The starting design is a nanobody directed against a bacterial LexA family protein.

Target sequence: MAFGGCVRKMCWPDAYPAATYLVRIRGDSLRDLGILDGDIAVVDRSIEARQGQVVVAVVRGEFTAKVLMFEGGIPVLRAANADYPDIRLQPEEDLEVFGVVTSIVCRGLVAA

Starting nanobody: EVQLVESGGGLVQAGGSLRLSCVASGIFTNNTILAWYRQPPGNERDWVATIFGSYLEYADSVKGRFTVSRDNAKNTLYLQMNSLEPEDTATYYCWDISRSIWGQGTLVTVSS

Computed backbone of the complex, before any changes:
Amino acid sequence: MAFGGCVRKMCWPDAYPAATYLVRIRGDSLRDLGILDGDIAVVDRSIEARQGQVVVAVVRGEFTAKVLMFEGGIPVLRAANADYPDIRLQPEEDLEVFGVVTSIVCRGLVAA
Amino acid sequence: EVQLVESGGGLVQAGGSLRLSCVASGIFTNNTILAWYRQPPGNERDWVATIFGSYLEYADSVKGRFTVSRDNAKNTLYLQMNSLEPEDTATYYCWDISRSIWGQGTLVTVSS
Repeated sequence: MAFGGCVRKMCWPDAYPAATYLVRIRGDSLRDLGILDGDIAVVDRSIEARQGQVVVAVVRGEFTAKVLMFEGGIPVLRAANADYPDIRLQPEEDLEVFGVVTSIVCRGLVAA
Repeated sequence: EVQLVESGGGLVQAGGSLRLSCVASGIFTNNTILAWYRQPPGNERDWVATIFGSYLEYADSVKGRFTVSRDNAKNTLYLQMNSLEPEDTATYYCWDISRSIWGQGTLVTVSS
């Protein structure tokens, strides 16, 4: 499981969209992007996800953070770590893109 | 239960146009991944097009002739088919990849 911990929405009245969440990164599947276990990802649900971005997605009932790619019109979730295989969706499998990771806070602390 | 209902199929002469609709009982957002597939008589189903936010991808056989679009306010996915050829004869299915839901299909017959 590449993703665990709590999801907490962070809103700043002046500067921050209501659709922004802080999530704790678990595991090292995004290591080659400098995203490490315990880092805090800032996830924006208001912006349109695009191919090549790091997204938080729900697949097979589990939250995961991966690079969103498409092959032949079918989504592929790709780790930034050669030790992890691509997550390739079969036509009968579902995928929800929860939001786009816009920044990483490297202190590794999420207020629970 | 979420359902998808296709409509707009029928008999059309080569060179003609049709617009297919796929209405969902659930909500589409820009992060809902939607696709059209088709199954020609006696053949396997083929991917036609995928739409995900601003991402649009088409099979080579339909590029320039077909346009996928959606209206999230009406929970409707569209396929505009222009310059139809007899090879486009098929049952057309919409697919909500995000929810793993298929429609019942609508038959398009293109006569030469």

Residues are numbered sequentially along each chain, without an antibody numbering scheme. The structures and binding effects described here are computed rather than measured, and may be mistaken.

All three nanobody loops meet the target. In CDR1, Asn31 rests on target Val97, and Ile33 on target Pro75 and Leu95. In CDR2, Phe52 lies against a hydrophobic patch of target Ala49, Leu68, Phe70 and Val97, while Thr50 and Ser54 hydrogen-bond to target Gly73 and Glu48, respectively. CDR3 follows the target stretch from Pro91 to Leu95, pairing with the backbone of the latter. Each mutant is built on and compared with the reference, the best design up to that point.

Ser100Ala makes the nanobody more likely to bind, by the model, and is carried forward. The CDR3 serine hydrogen-bonds to the backbone of target Glu92 and touches Glu93 and Asp94, whereas alanine simply packs against Glu92 and Asp94. The hydroxyl appears dispensable, perhaps because its bond barely repays the cost of shedding water.

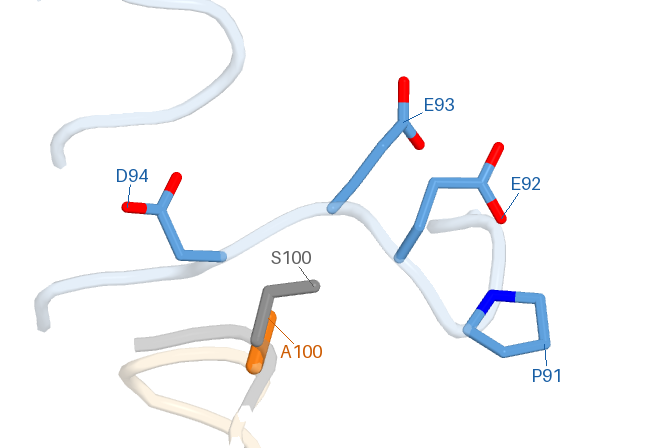
Ser100Ala beside target Glu92, Glu93 and Asp94, with the old side chain gray, the new one orange and target residues blue. The close-ups each come from a single predicted structure, whose polar contacts are dashed; a bond that most other predictions lack is treated as absent in the text.

With Ser54Asn, predicted binding becomes far less likely. The CDR2 serine hydrogen-bonds to target Glu48 through both backbone and side chain, and also to target Arg50. The mutant cannot be placed reliably, which suggests that the longer amide fails to reproduce this close-range geometry.

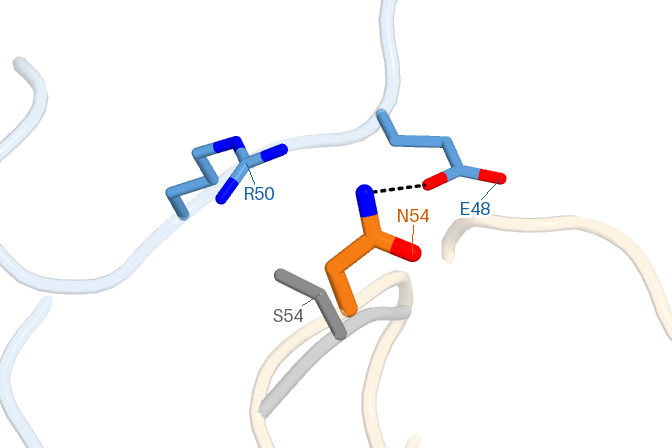
Ser54Asn with target Glu48 and Arg50.

The Asn31Arg mutant is far more likely to bind, by the model, and becomes the reference. Where asparagine only packs on target Val97, arginine hydrogen-bonds to its backbone. Its length and hydrogen-bond donors may outweigh the expected repulsion from nearby target Arg45.

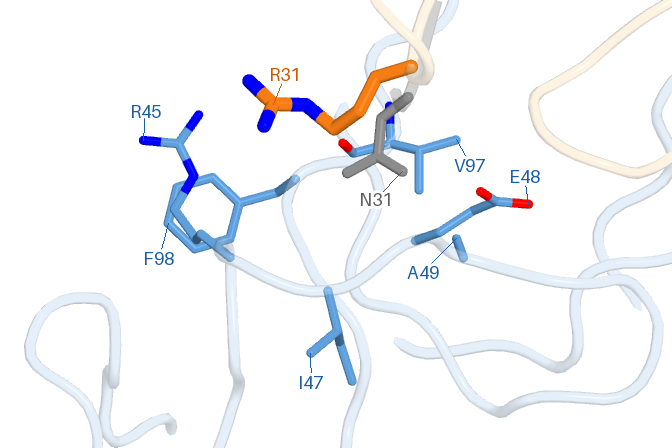
Asn31Arg with target Arg45, Val97 and their neighbors.

The model rates Phe52Leu+Ser54Ala much less likely to bind and finds no dependable placement for it. The pair removes both the aromatic ring lying on target Ala49, Leu68 and Phe70 and the hydroxyl directed at target Glu48. Either loss could be responsible.

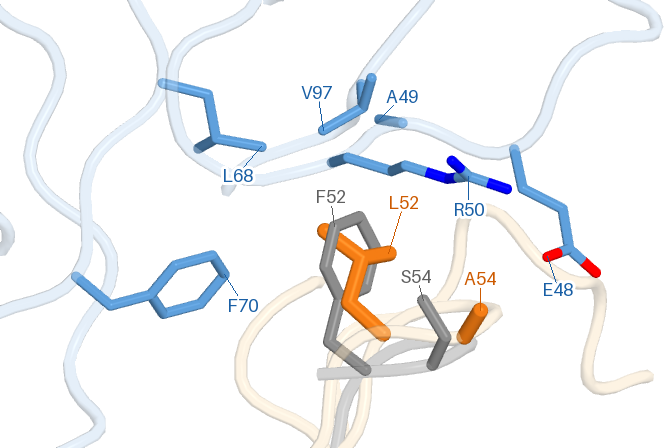
Phe52Leu+Ser54Ala with target Glu48, Ala49, Leu68 and Phe70.

Gly53Leu sharply lowers the modelled likelihood of binding. The CDR2 glycine only grazes target Glu48; leucine packs on Glu48 and Ala49, but binder Ile33 loses contact with target Phe70. The added packing may come at the price of shifting the nanobody on the hydrophobic patch.

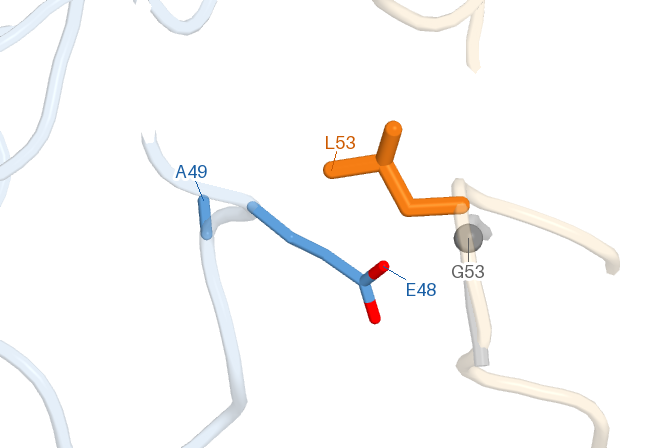
Gly53Leu beside target Glu48 and Ala49.

Arg31Leu+Ser98Ile is also predicted to be far less likely to bind, and its position on the target is uncertain. Leucine cannot make the arginine's hydrogen bond to target Val97, and a branched isoleucine might disturb the backbone pairing of binder Ser98 with target Leu95. Their effects cannot be separated.

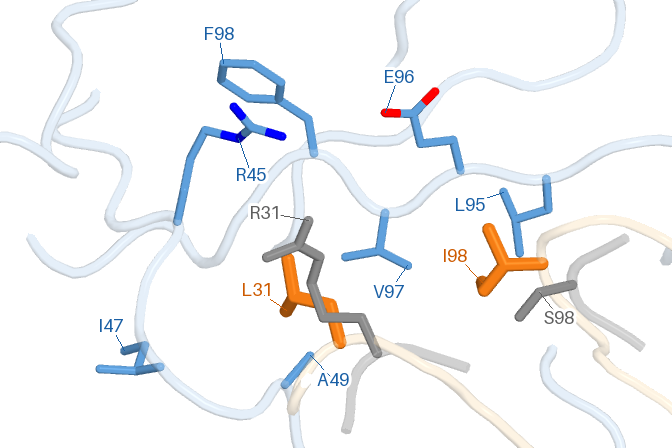
Arg31Leu+Ser98Ile with target Arg45, Leu95 and Val97.

Trp95His raises the likelihood of binding in the model and joins the reference. The CDR3 tryptophan packs on target Ile74 and Pro91, while the smaller, more polar histidine has no consistent partner in this mutant. The contacts do not explain the gain.

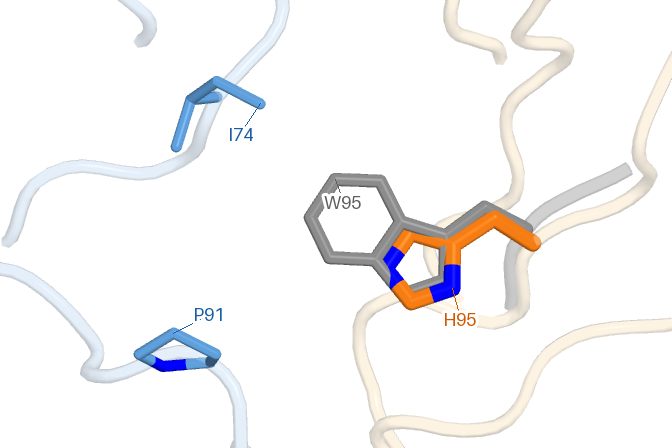
Trp95His near target Ile74 and Pro91.

For Phe52Gln+Ala100Asn, the model makes binding far less likely and settles on no clear arrangement. Glutamine puts a polar amide where phenylalanine covers target Ala49, Leu68, Phe70 and Val97, a poor match in principle. Asparagine simultaneously enlarges the residue resting on target Glu92, so the cause remains ambiguous.

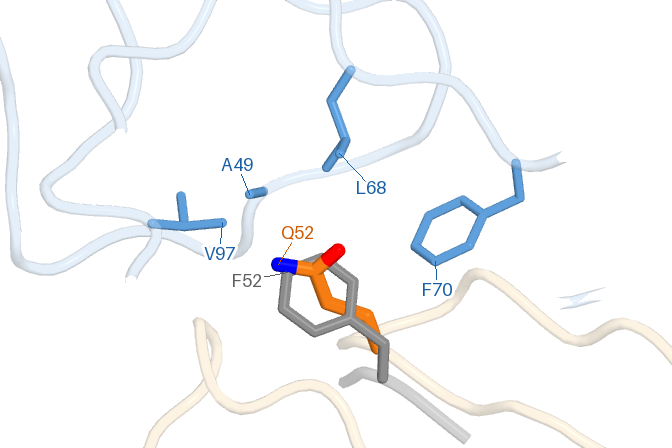
Phe52Gln with target Ala49, Leu68, Phe70 and Val97.

Ile97Val leaves the nanobody less likely to bind, by the model. Both side chains pack on target Pro75 from CDR3, but valine is a carbon shorter and presumably covers it less completely.

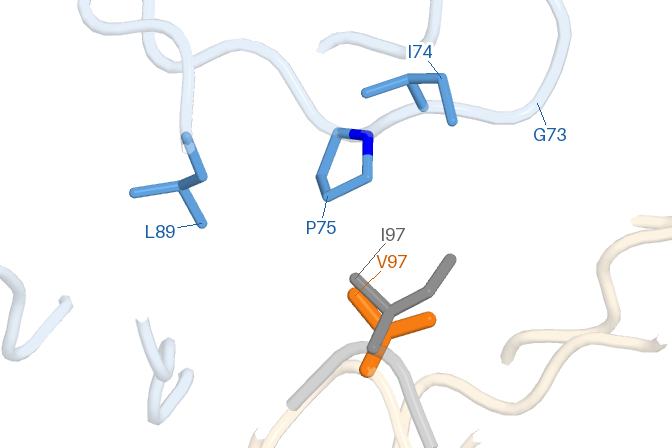
Ile97Val with target Ile74, Pro75 and Leu89.

The modelled chance of binding falls steeply with Phe52Leu+Ala100Asn, which again has no reliable placement. Leucine keeps position 52 hydrophobic but lacks the broad ring that spans the patch around target Phe70. Asparagine again replaces the alanine beside target Glu92, so the ring's importance is plausible without being isolated.

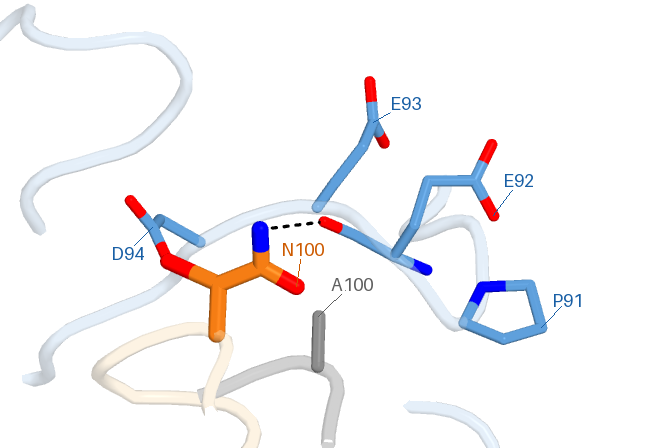
Ala100Asn beside target Pro91, Glu92, Glu93 and Asp94.

Arg31Trp+Thr50His is much less likely to bind, according to the model, which cannot position it with confidence. A rigid indole replaces the flexible arginine near target Arg45, and an imidazole replaces the CDR2 threonine that packs on target Gly73 and hydrogen-bonds to its backbone. Either ring could crowd the interface.

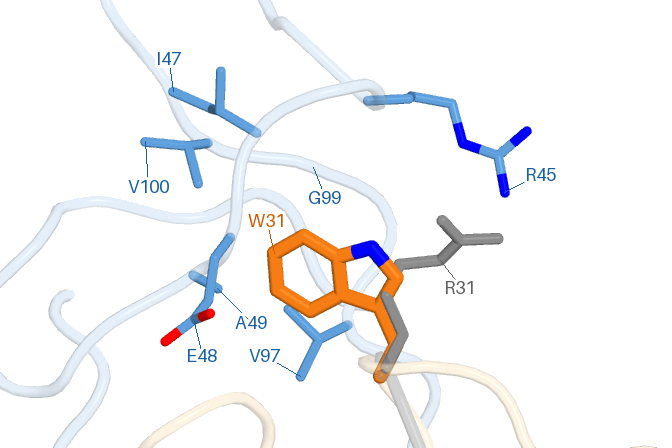
Arg31Trp, laid onto the earlier design's pose, with target Arg45, Ile47 and Val97.

Ser98His makes binding far less likely in the prediction. Histidine still hydrogen-bonds to the backbone of target Leu95 and adds packing on target Glu96, and binder Ala100 gains contact with target Asp94. However, the serine's backbone-to-backbone pairing with Leu95 disappears, and the new contacts seem a poor substitute in this setting.

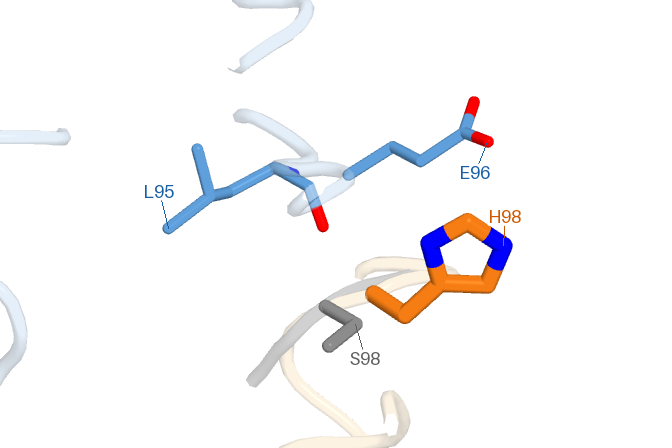
Ser98His with target Leu95 and Glu96.

By the model, the Gly53Thr mutant is less likely to bind. Threonine goes beyond glycine's glancing contact, packing on target Glu48 and hydrogen-bonding to the backbone of target Ala49. Neighboring binder Ser54 loses a hydrogen bond to Glu48, however, which may cancel the benefit.

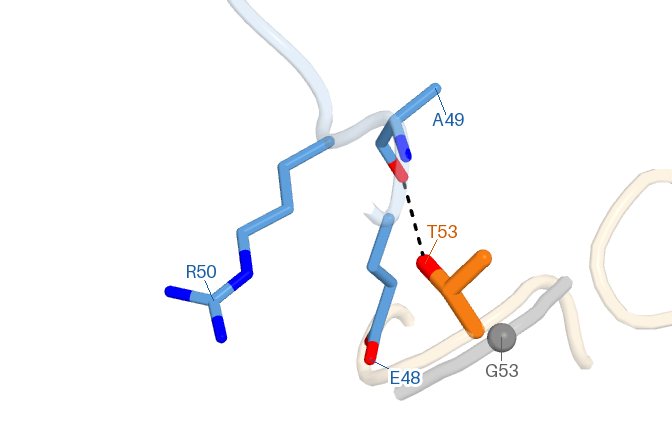
Gly53Thr with target Glu48, Ala49 and Arg50.

Glu57Tyr greatly reduces the predicted likelihood of binding and leaves no trustworthy model of the complex. The CDR2 glutamate only brushes target Gly73, so its contacts hardly explain the effect. The ring's bulk or the loss of negative charge could matter.

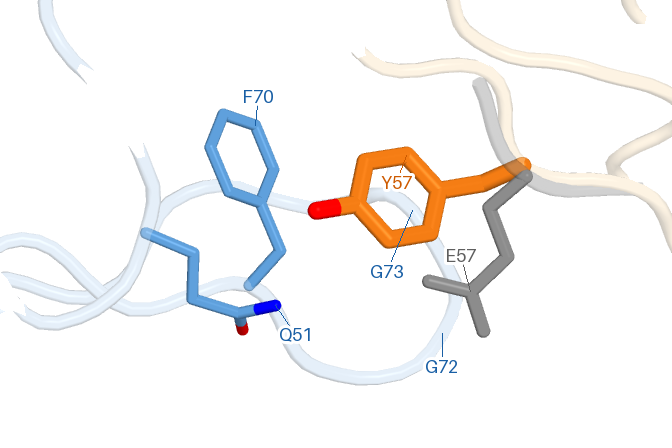
Glu57Tyr, laid onto the earlier design's pose, with target Phe70, Gly72 and Gly73.

With Ile33Val, the model considers binding less likely. The CDR1 isoleucine bridges target Phe70 and Pro75, whereas valine reaches only Pro75. The extra carbon appears useful for joining these two nonpolar surfaces.

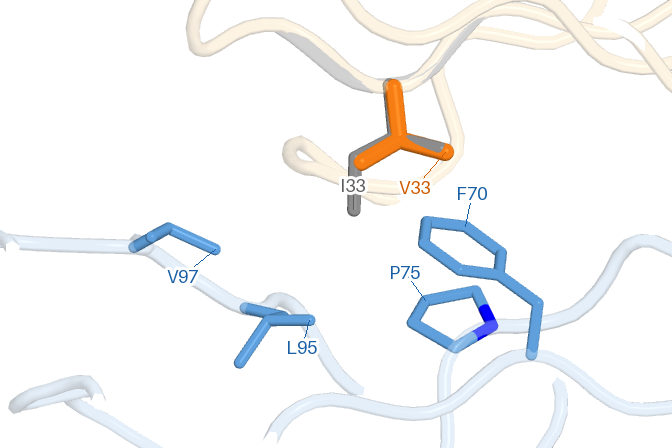
Ile33Val with target Phe70, Pro75, Leu95 and Val97.

Gly53Tyr+Ile97Gln is more likely to bind, by the model, and both replacements enter the reference. Tyrosine packs on target Glu48 and Ala49, which glycine scarcely engages. Glutamine keeps the isoleucine's contact with target Pro75, hydrogen-bonds to the backbone of target Gln90 and Glu93, and pairs its own backbone with target Leu95, a pairing that binder Ser98 gives up. Elsewhere, binder Ile33 reaches target Leu95, Tyr55 meets target Gln51, and His95 hydrogen-bonds to the backbone of target Pro91. An amide suits such exposed backbone, but neither replacement is tested alone, so neither can take the credit.

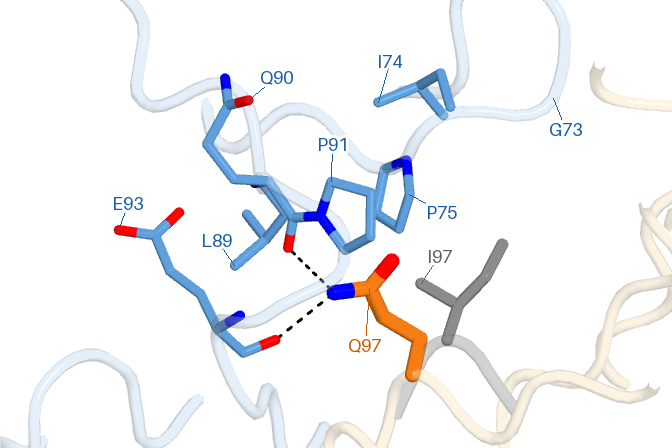
Ile97Gln with target Pro75, Gln90, Pro91 and Glu93.

Predicted binding is far less likely for Arg31Val+Phe52Tyr. The arginine, which now hydrogen-bonds to the backbone of target Arg45, gives way to a valine with no lasting contact. Tyrosine at 52 keeps most of the ring's packing and hydrogen-bonds to the backbone of target Ala49, but loses target Val97. Binder Tyr53 also leaves Ala49, while Ser98 regains its pairing with target Leu95. Either replacement may account for the decline.

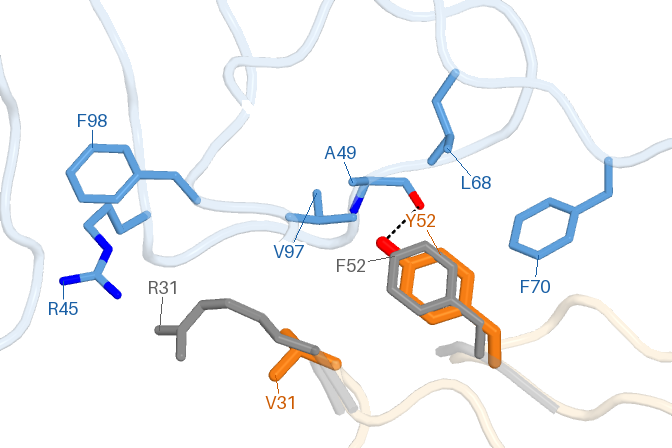
Arg31Val+Phe52Tyr with target Arg45, Ala49, Phe70 and Val97.

The model finds Arg31Thr+Ser54Thr less likely to bind. Threonine at 54 preserves the serine's hydrogen bonds to target Glu48 and adds packing, while threonine at 31 loses the bond to target Arg45 and only skims target Val97. The contacts point toward the missing arginine, although the pair cannot prove it.

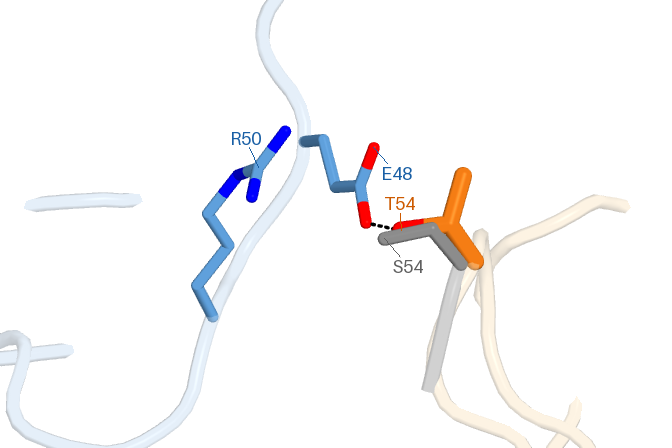
Ser54Thr with target Glu48 and Arg50.

The best design overall carries Asn31Arg+Gly53Tyr+Trp95His+Ile97Gln+Ser100Ala. By the model, it is far more likely to bind than the starting nanobody, and its interface is predicted with confidence.

Final sequence: EVQLVESGGGLVQAGGSLRLSCVASGIFTNRTILAWYRQPPGNERDWVATIFYSYLEYADSVKGRFTVSRDNAKNTLYLQMNSLEPEDTATYYCHDQSRAIWGQGTLVTVSS

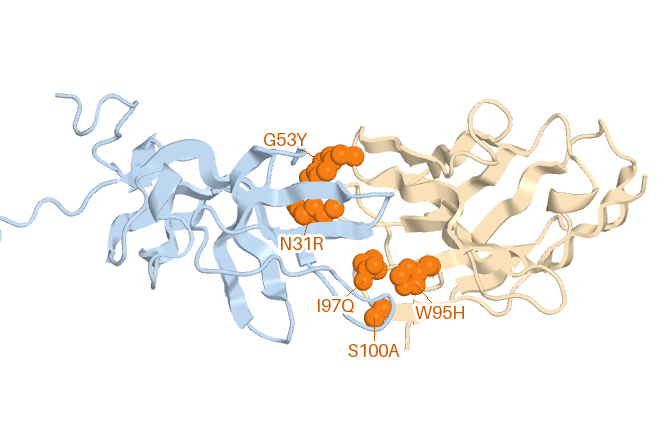
The whole final complex, with the target pale blue, the binder pale orange and side chains that differ from the start as orange spheres.

Against this target, the predictions favor a hydrophobic center surrounded by hydrogen bonds, many of them to target backbone. Binder Phe52 covers target Ala49, Leu68, Phe70 and Val97, and Ile33 links target Phe70 to Pro75. At the rim, the model prefers a long donor, arginine, at binder position 31, despite the nearby positive charge, and a small hydroxyl at 54 facing target Glu48. Binder Thr50 and Glu57 sit against target Gly73. Along target Gln90 to Leu95, the favored CDR3 has histidine at 95, glutamine at 97, and small residues at 98 and 100, with Gln97 supported only in combination with Tyr53.

The predictions argue against shortening either starting isoleucine, at binder position 33 or 97, to valine, and against Asn54, His98, Tyr57, and leucine or threonine at 53. Every mutant that gives up Phe52 or Arg31 also fares worse, though always with a second replacement present. Added contacts are no guarantee of better predicted binding, particularly when they displace existing packing or hydrogen bonds.